# Substitutions in a nanobody against a LAGLIDADG homing endonuclease protein

Our target is a homing endonuclease LAGLIDADG domain-containing protein from Alphaproteobacteria.

Target sequence: MARSGLQGPYPLTEKTILNLVVNALDWSSAAVFALGDVKEKKFLIRRVGHADGDLANELKHYLGQYGAFRFRFYRSTRTAYNKECRLYHQFNPKDNAKHPTKPKNTKFTCPEPFCVLSE

Starting nanobody, numbered sequentially along the chain: QVQLQESGGGLVQPGGSLRLSCAASGFSVSDEAMYWVRQAPEKGLEWVSTIYPNEGRTYYKDSVKGRFTVSRDNAKNTLYLQMNSLKPEDAAQYYCATYDDEYGDIEYRGQGTQVTVSS

The predicted pose of the binder on its target:
Amino acid sequence: MARSGLQGPYPLTEKTILNLVVNALDWSSAAVFALGDVKEKKFLIRRVGHADGDLANELKHYLGQYGAFRFRFYRSTRTAYNKECRLYHQFNPKDNAKHPTKPKNTKFTCPEPFCVLSE
Amino acid sequence: QVQLQESGGGLVQPGGSLRLSCAASGFSVSDEAMYWVRQAPEKGLEWVSTIYPNEGRTYYKDSVKGRFTVSRDNAKNTLYLQMNSLKPEDAAQYYCATYDDEYGDIEYRGQGTQVTVSS
Repeated sequence: MARSGLQGPYPLTEKTILNLVVNALDWSSAAVFALGDVKEKKFLIRRVGHADGDLANELKHYLGQYGAFRFRFYRSTRTAYNKECRLYHQFNPKDNAKHPTKPKNTKFTCPEPFCVLSE
Repeated sequence: QVQLQESGGGLVQPGGSLRLSCAASGFSVSDEAMYWVRQAPEKGLEWVSTIYPNEGRTYYKDSVKGRFTVSRDNAKNTLYLQMNSLKPEDAAQYYCATYDDEYGDIEYRGQGTQVTVSS
């Protein structure tokens, strides 16, 4: 099992987004993604994020900025937000300037007990 | 199958020390964020400490910070909690746990180990 629990890494290209996300049965599901580069067969995470049904569009925003991505669909916006937060704390990605923002119109909190946003 | 077995609890006087152990099987403690939680009689679970797989970063509940130290031994696949300067309010059943991304919560699976603090 990958340490992030996400699938991949895959090259961040229009073709891989089409084949793996747009054409997926879960294409409109909540998702978490990690962006970065592959070095010596290791995926180095530089950014994490979530998508609320628009993963393909979110990934296209980053074309040309990262070499590779990992992703996973989740059953709900809540589990995706929880996972994004856990990856943020675990990997301290250098391109995430601040803690993940909760989805609009939710009262979600960070799942990590040590985090000031867990309340 | 994931298994966790806690040990090292016992009876100590206020100010005393104990070292708890959590033997893991079915996964590697070096690959997962690991948690210590505790439960006093008729109370809910209380988070105590977290240790991350990356760089070994650690976090503590404020009331135990400076007194407790979480660590791991990857060769023995074992998580530890060194508890110093124990207080009556530290008396509880202690569990080690992991986070289940699919379920979206911290999960403990062992029987726990009892810590009793009394004169």

Every structure and every effect on binding described here comes from computational prediction, not from a laboratory test.

## D31E, N54D and E102D

It would seem that D31E, N54D and E102D together leave predicted affinity higher. In CDR1, the longer E31 reaches the target's M1 and R3, forming a salt bridge and a backbone hydrogen bond with R3. In CDR2, D54 finds no steady partner, and in CDR3, D102 gives up the salt bridge to target R72. We cannot divide the credit, and all three substitutions enter the current lead.

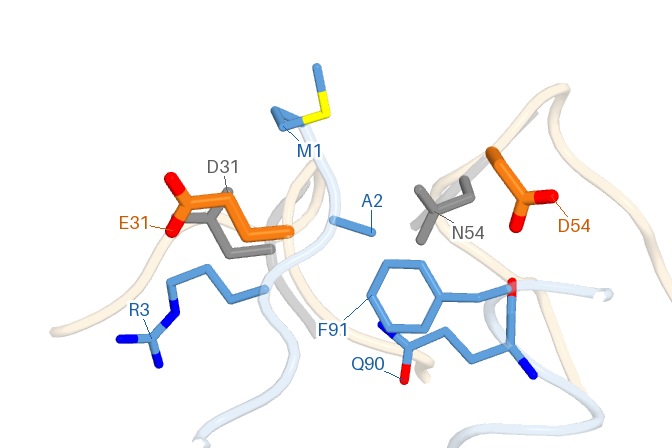
D31E and N54D near target M1, A2, R3 and Q90, with old side chains gray, new ones orange and target residues blue. In every panel, a dashed line is a polar contact in that particular model; the text follows the consensus of the predictions, so the two can differ.

## E31D, P53A and D54Y

With E31D, P53A and D54Y, predicted affinity falls sharply. The shorter D31 loses target M1 and R3, and A53 gives up proline's contact with target A2. Y54 settles against R3, apparently without making up the difference.

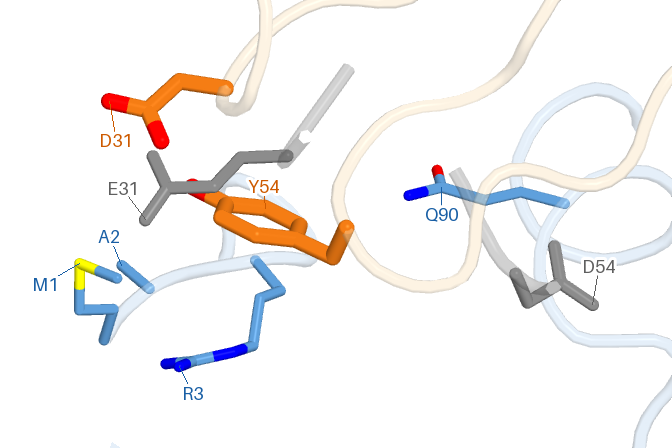
E31D and D54Y beside target M1, A2, R3 and Q90.

## Y52R

Y52R leaves the modelled hold on the target far looser. The CDR2 tyrosine rests against target H89, Q90 and F114 and hydrogen-bonds to E112. Arginine keeps only Q90, and binder R57 loses its bonds to the target backbone, so the ring may also help position its neighbours.

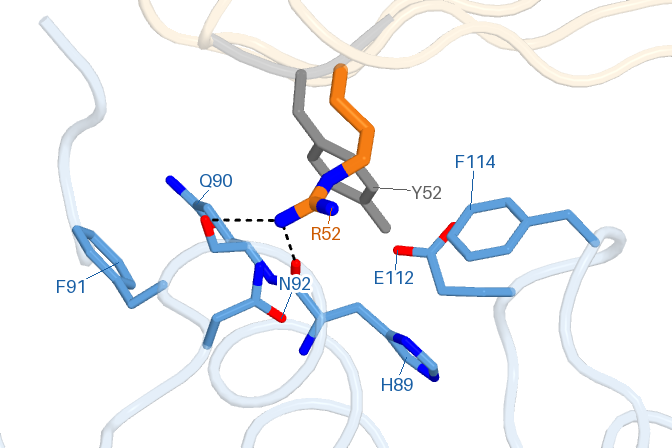
Y52R among target H89, Q90, E112 and F114.

## A33S

A33S roughly matches the current lead in the predictions. Alanine in CDR1 only grazes target R86, and serine only grazes R86 and Q90. Both seem too short to engage, and we keep alanine.

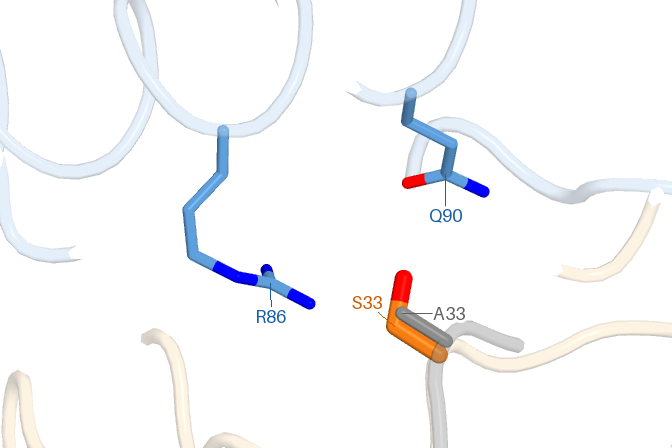
A33S beside target R86 and Q90.

## R57K

Under the R57K variant, we expect binding to be about unchanged. Arginine in CDR2 hydrogen-bonds to the backbone of target H89 and Q90, whereas lysine reaches only H89. The second bond appears dispensable, though R57 stays.

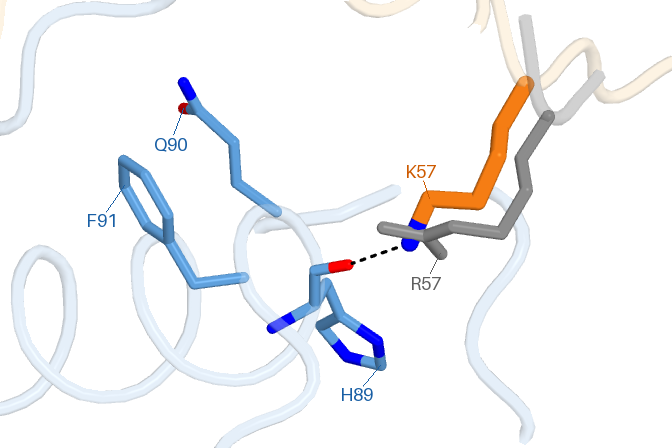
R57K beside target H89, Q90 and F91.

## A33Q

A33Q would seem to raise predicted affinity. Where alanine hardly reaches the target, glutamine hydrogen-bonds to its R86 and E112, while binder Y52 gives up its own bond to E112. An amide both accepts and donates hydrogen bonds, which plausibly suits this pair of opposite charges. Q33 joins the current lead.

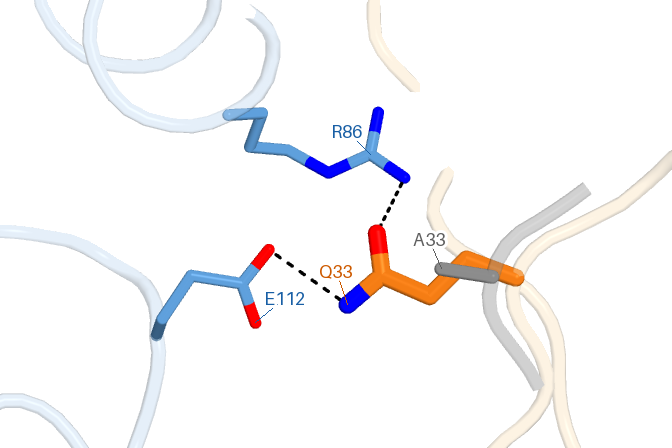
A33Q with target R86 and E112.

## Y52W, P53N and D101E

With Y52W, P53N and D101E, computed affinity drops steeply. W52 keeps the tyrosine's partners, and E101 keeps the salt bridges to target K83 and R86. However, N53 loses target A2, binder E31 stops packing against target R3, and binder Q33 loses its bond to target E112. The larger side chains may disturb the surrounding fit, but we cannot single one out.

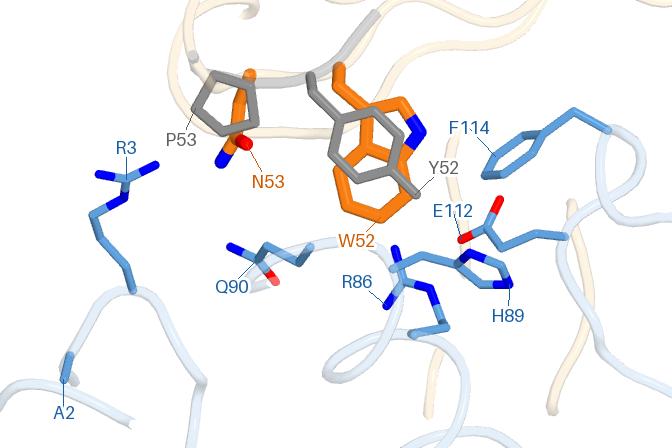
Y52W and P53N near target A2, H89, Q90, E112 and F114.

## E55D

E55D tightens the predicted hold on the target. Neither side chain at this CDR2 position makes a lasting contact. The change appears next door, where binder D54 now lies against target M1 and A2 and hydrogen-bonds to the A2 backbone. Perhaps the shorter residue lets the loop settle differently. We carry D55 forward.

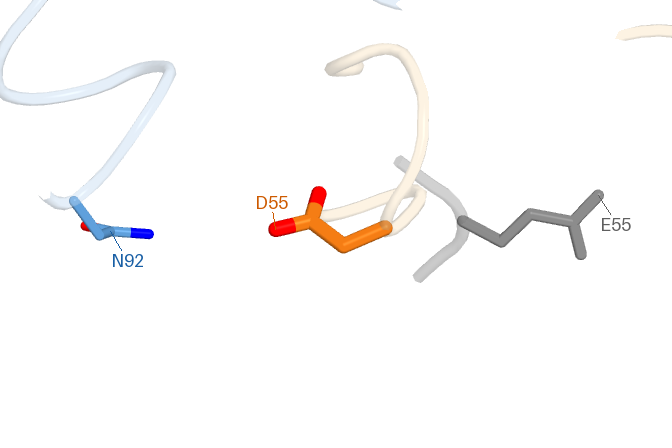
E55D with target N92.

## S28T

S28T stands about level with the current lead in predicted binding. Neither residue at this CDR1 position engages the target. Binder E31 loses its salt bridge to target R3 at little apparent cost, and we keep S28.

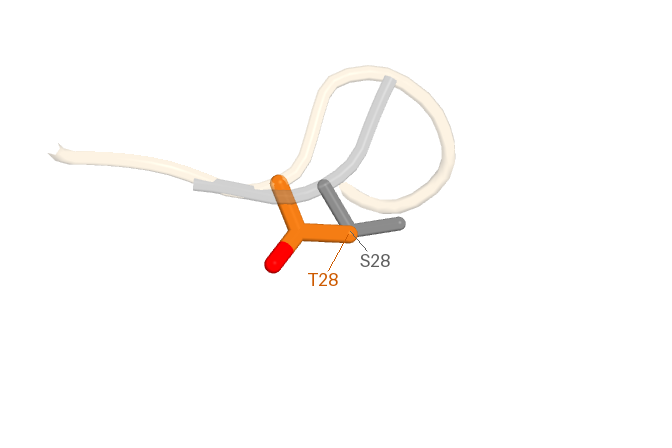
S28T, with no target residue close enough to draw.

## Y52R, alongside Q33 and D55

Under Y52R in this newer background, the modelled interaction is strongly disfavoured. Arginine trades the ring's packing against target H89, Q90 and F114 for a bond to the H89 backbone, and binder Q33 and R57 both lose hydrogen bonds. Since the current lead's tyrosine no longer bonds to target E112, its value probably lies in packing.

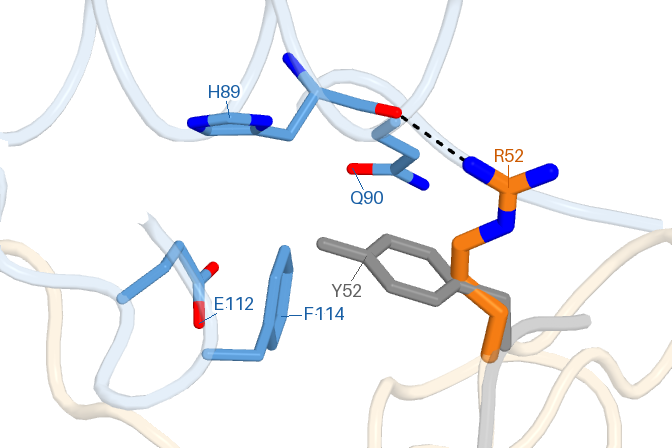
Y52R beside target H89, Q90, E112 and F114.

## Q33S, D54N and D55R

It would seem that Q33S, D54N and D55R leave predicted affinity much lower. S33 loses the hydrogen bonds to target R86 and E112, N54 holds target M1 but releases A2, and R55 finds no stable partner. Binder Y52 regains its bond to E112, which is apparently not enough.

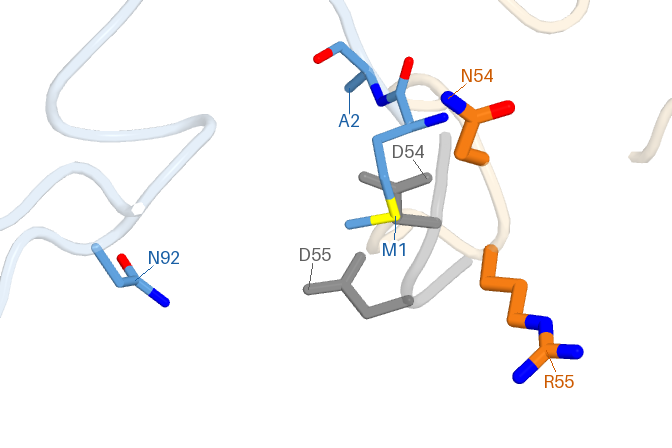
D54N and D55R near target M1, A2 and N92.

## Q33L

With Q33L alone, predicted affinity falls a long way. Leucine leans on target R86, but its side chain cannot hydrogen-bond to R86 or E112. Binder Y99 also loses its bond to target N82. This suggests that glutamine's polar tip matters as well as its reach.

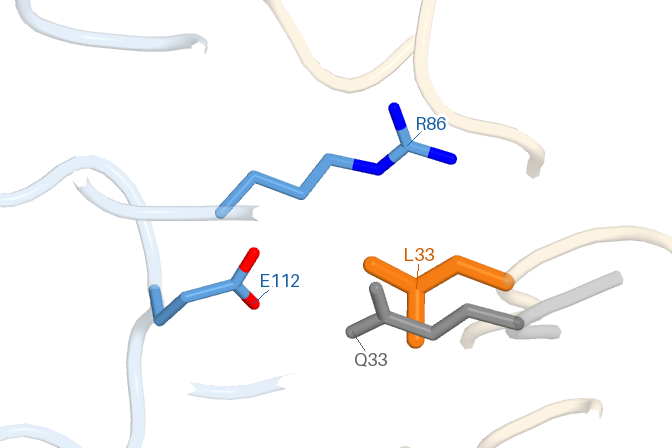
Q33L with target R86 and E112.

## Y103M

Y103M leaves the modelled hold much as it was. Both side chains at this CDR3 position merely brush target T79, so there seems little to gain or lose. Y103 stays.

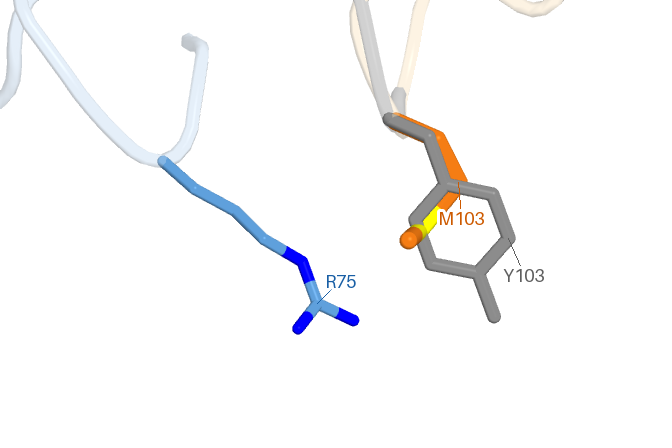
Y103M near target R75.

## D102K

D102K is predicted to underperform the current lead by a wide margin. In the current lead, D102 has come to form a salt bridge with target R72. Lysine loses it and only skims target T79, plausibly because a positive charge is unwelcome near the target's R72 and R75.

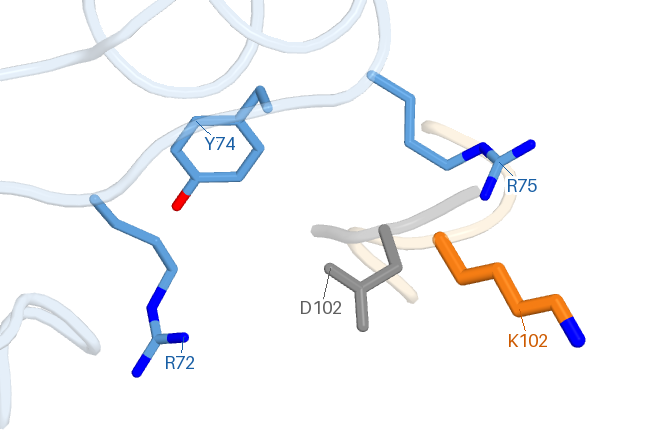
D102K near target R72, Y74 and R75.

## D102Y

Under the D102Y variant, the computed interaction is essentially unaffected. Tyrosine also loses the bridge to target R72, but it lies against target R75. Packing can apparently stand in for charge pairing here. We retain D102.

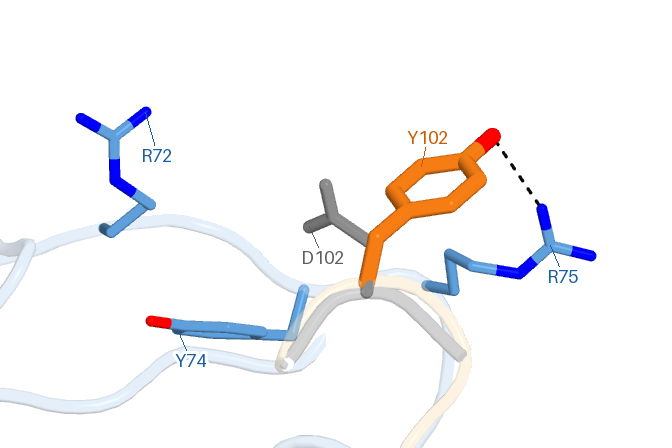
D102Y near target R72, Y74 and R75.

## Y52N, Y99R and D102S

Y52N, Y99R and D102S would seem to lower predicted affinity greatly. N52 loses the aromatic packing, while S102 keeps a hydrogen bond to target R72. In CDR3, R99 gains a salt bridge to target E112, but loses the bond to N82 and brings a like charge close to R86. Binder Q33 also loses its hydrogen bonds, so several causes are possible.

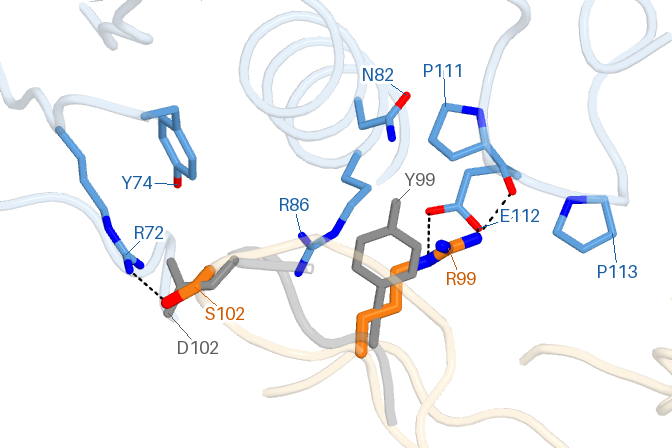
Y99R and D102S among target R72, N82, R86, P111 and E112.

## D101A

With D101A, modelled affinity falls steeply. The CDR3 aspartate forms salt bridges with K83 and R86 on a target helix, whereas alanine offers only a backbone hydrogen bond to K83. Binder Q33 and Y99 lose contacts too, suggesting that the carboxylate anchors a wider network.

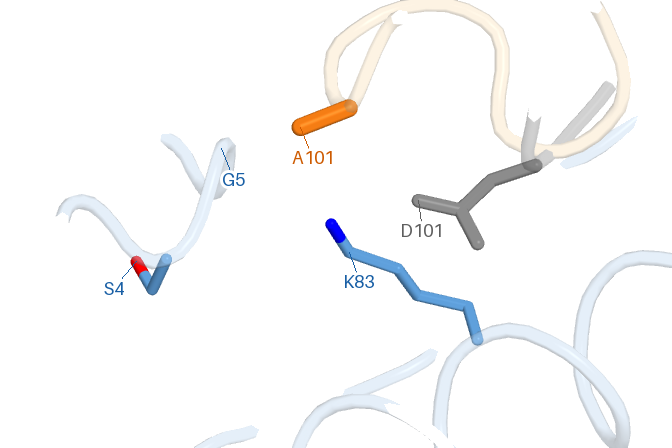
D101A, with the old binder laid onto the new pose, near target S4, G5 and K83.

## E31D, P53A and D54I

E31D, P53A and D54I leave the predicted hold far looser. D31 and A53 make only glancing contact with the target's N-terminus. I54 rests against target A2 and F91 but lacks aspartate's bond to the A2 backbone, and binder Q33 loses its bonds to target R86 and E112. We cannot separate these effects, and none of the substitutions is kept.

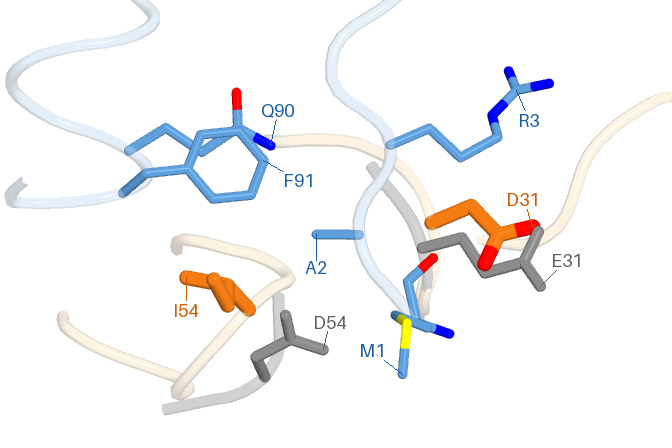
D54I and E31D near target M1, A2, R3 and F91.

## D31E, A33Q, N54D, E55D and E102D together

The best design overall carries these five substitutions. It is predicted to bind far better than the starting nanobody, and its interface is modelled with confidence.

Final sequence: QVQLQESGGGLVQPGGSLRLSCAASGFSVSEEQMYWVRQAPEKGLEWVSTIYPDDGRTYYKDSVKGRFTVSRDNAKNTLYLQMNSLKPEDAAQYYCATYDDDYGDIEYRGQGTQVTVSS

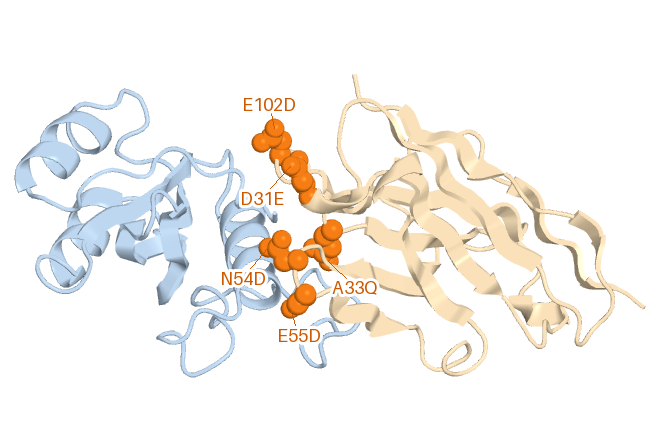
The whole final complex, with the target pale blue, the binder pale orange and side chains that differ from the start as orange spheres.

So what does this target want from a binder? The predictions favour tyrosine at binder position 52, against target H89, Q90 and F114. They favour glutamine at 33, linking target R86 and E112, and an acid at 101, pairing with target K83 and R86.

Around that core, binder Y99 meets target N82, R86 and P111, and either arginine or lysine at 57 reaches the target backbone. Binder Y35 bonds to target E112, while W47 and Y59 cover target F114, although no variant tests these three.

At the target's N-terminus, the favoured binder combination is E31, P53 and D54, with D55 apparently helping indirectly. Position 102 accepts aspartate or tyrosine, and 28 and 103 tolerate the substitutions tried.

The predictions argue against arginine at 52, leucine at 33, alanine at 101 and lysine at 102. They also disfavour changing 31, 53 and 54 together in either of the ways tried.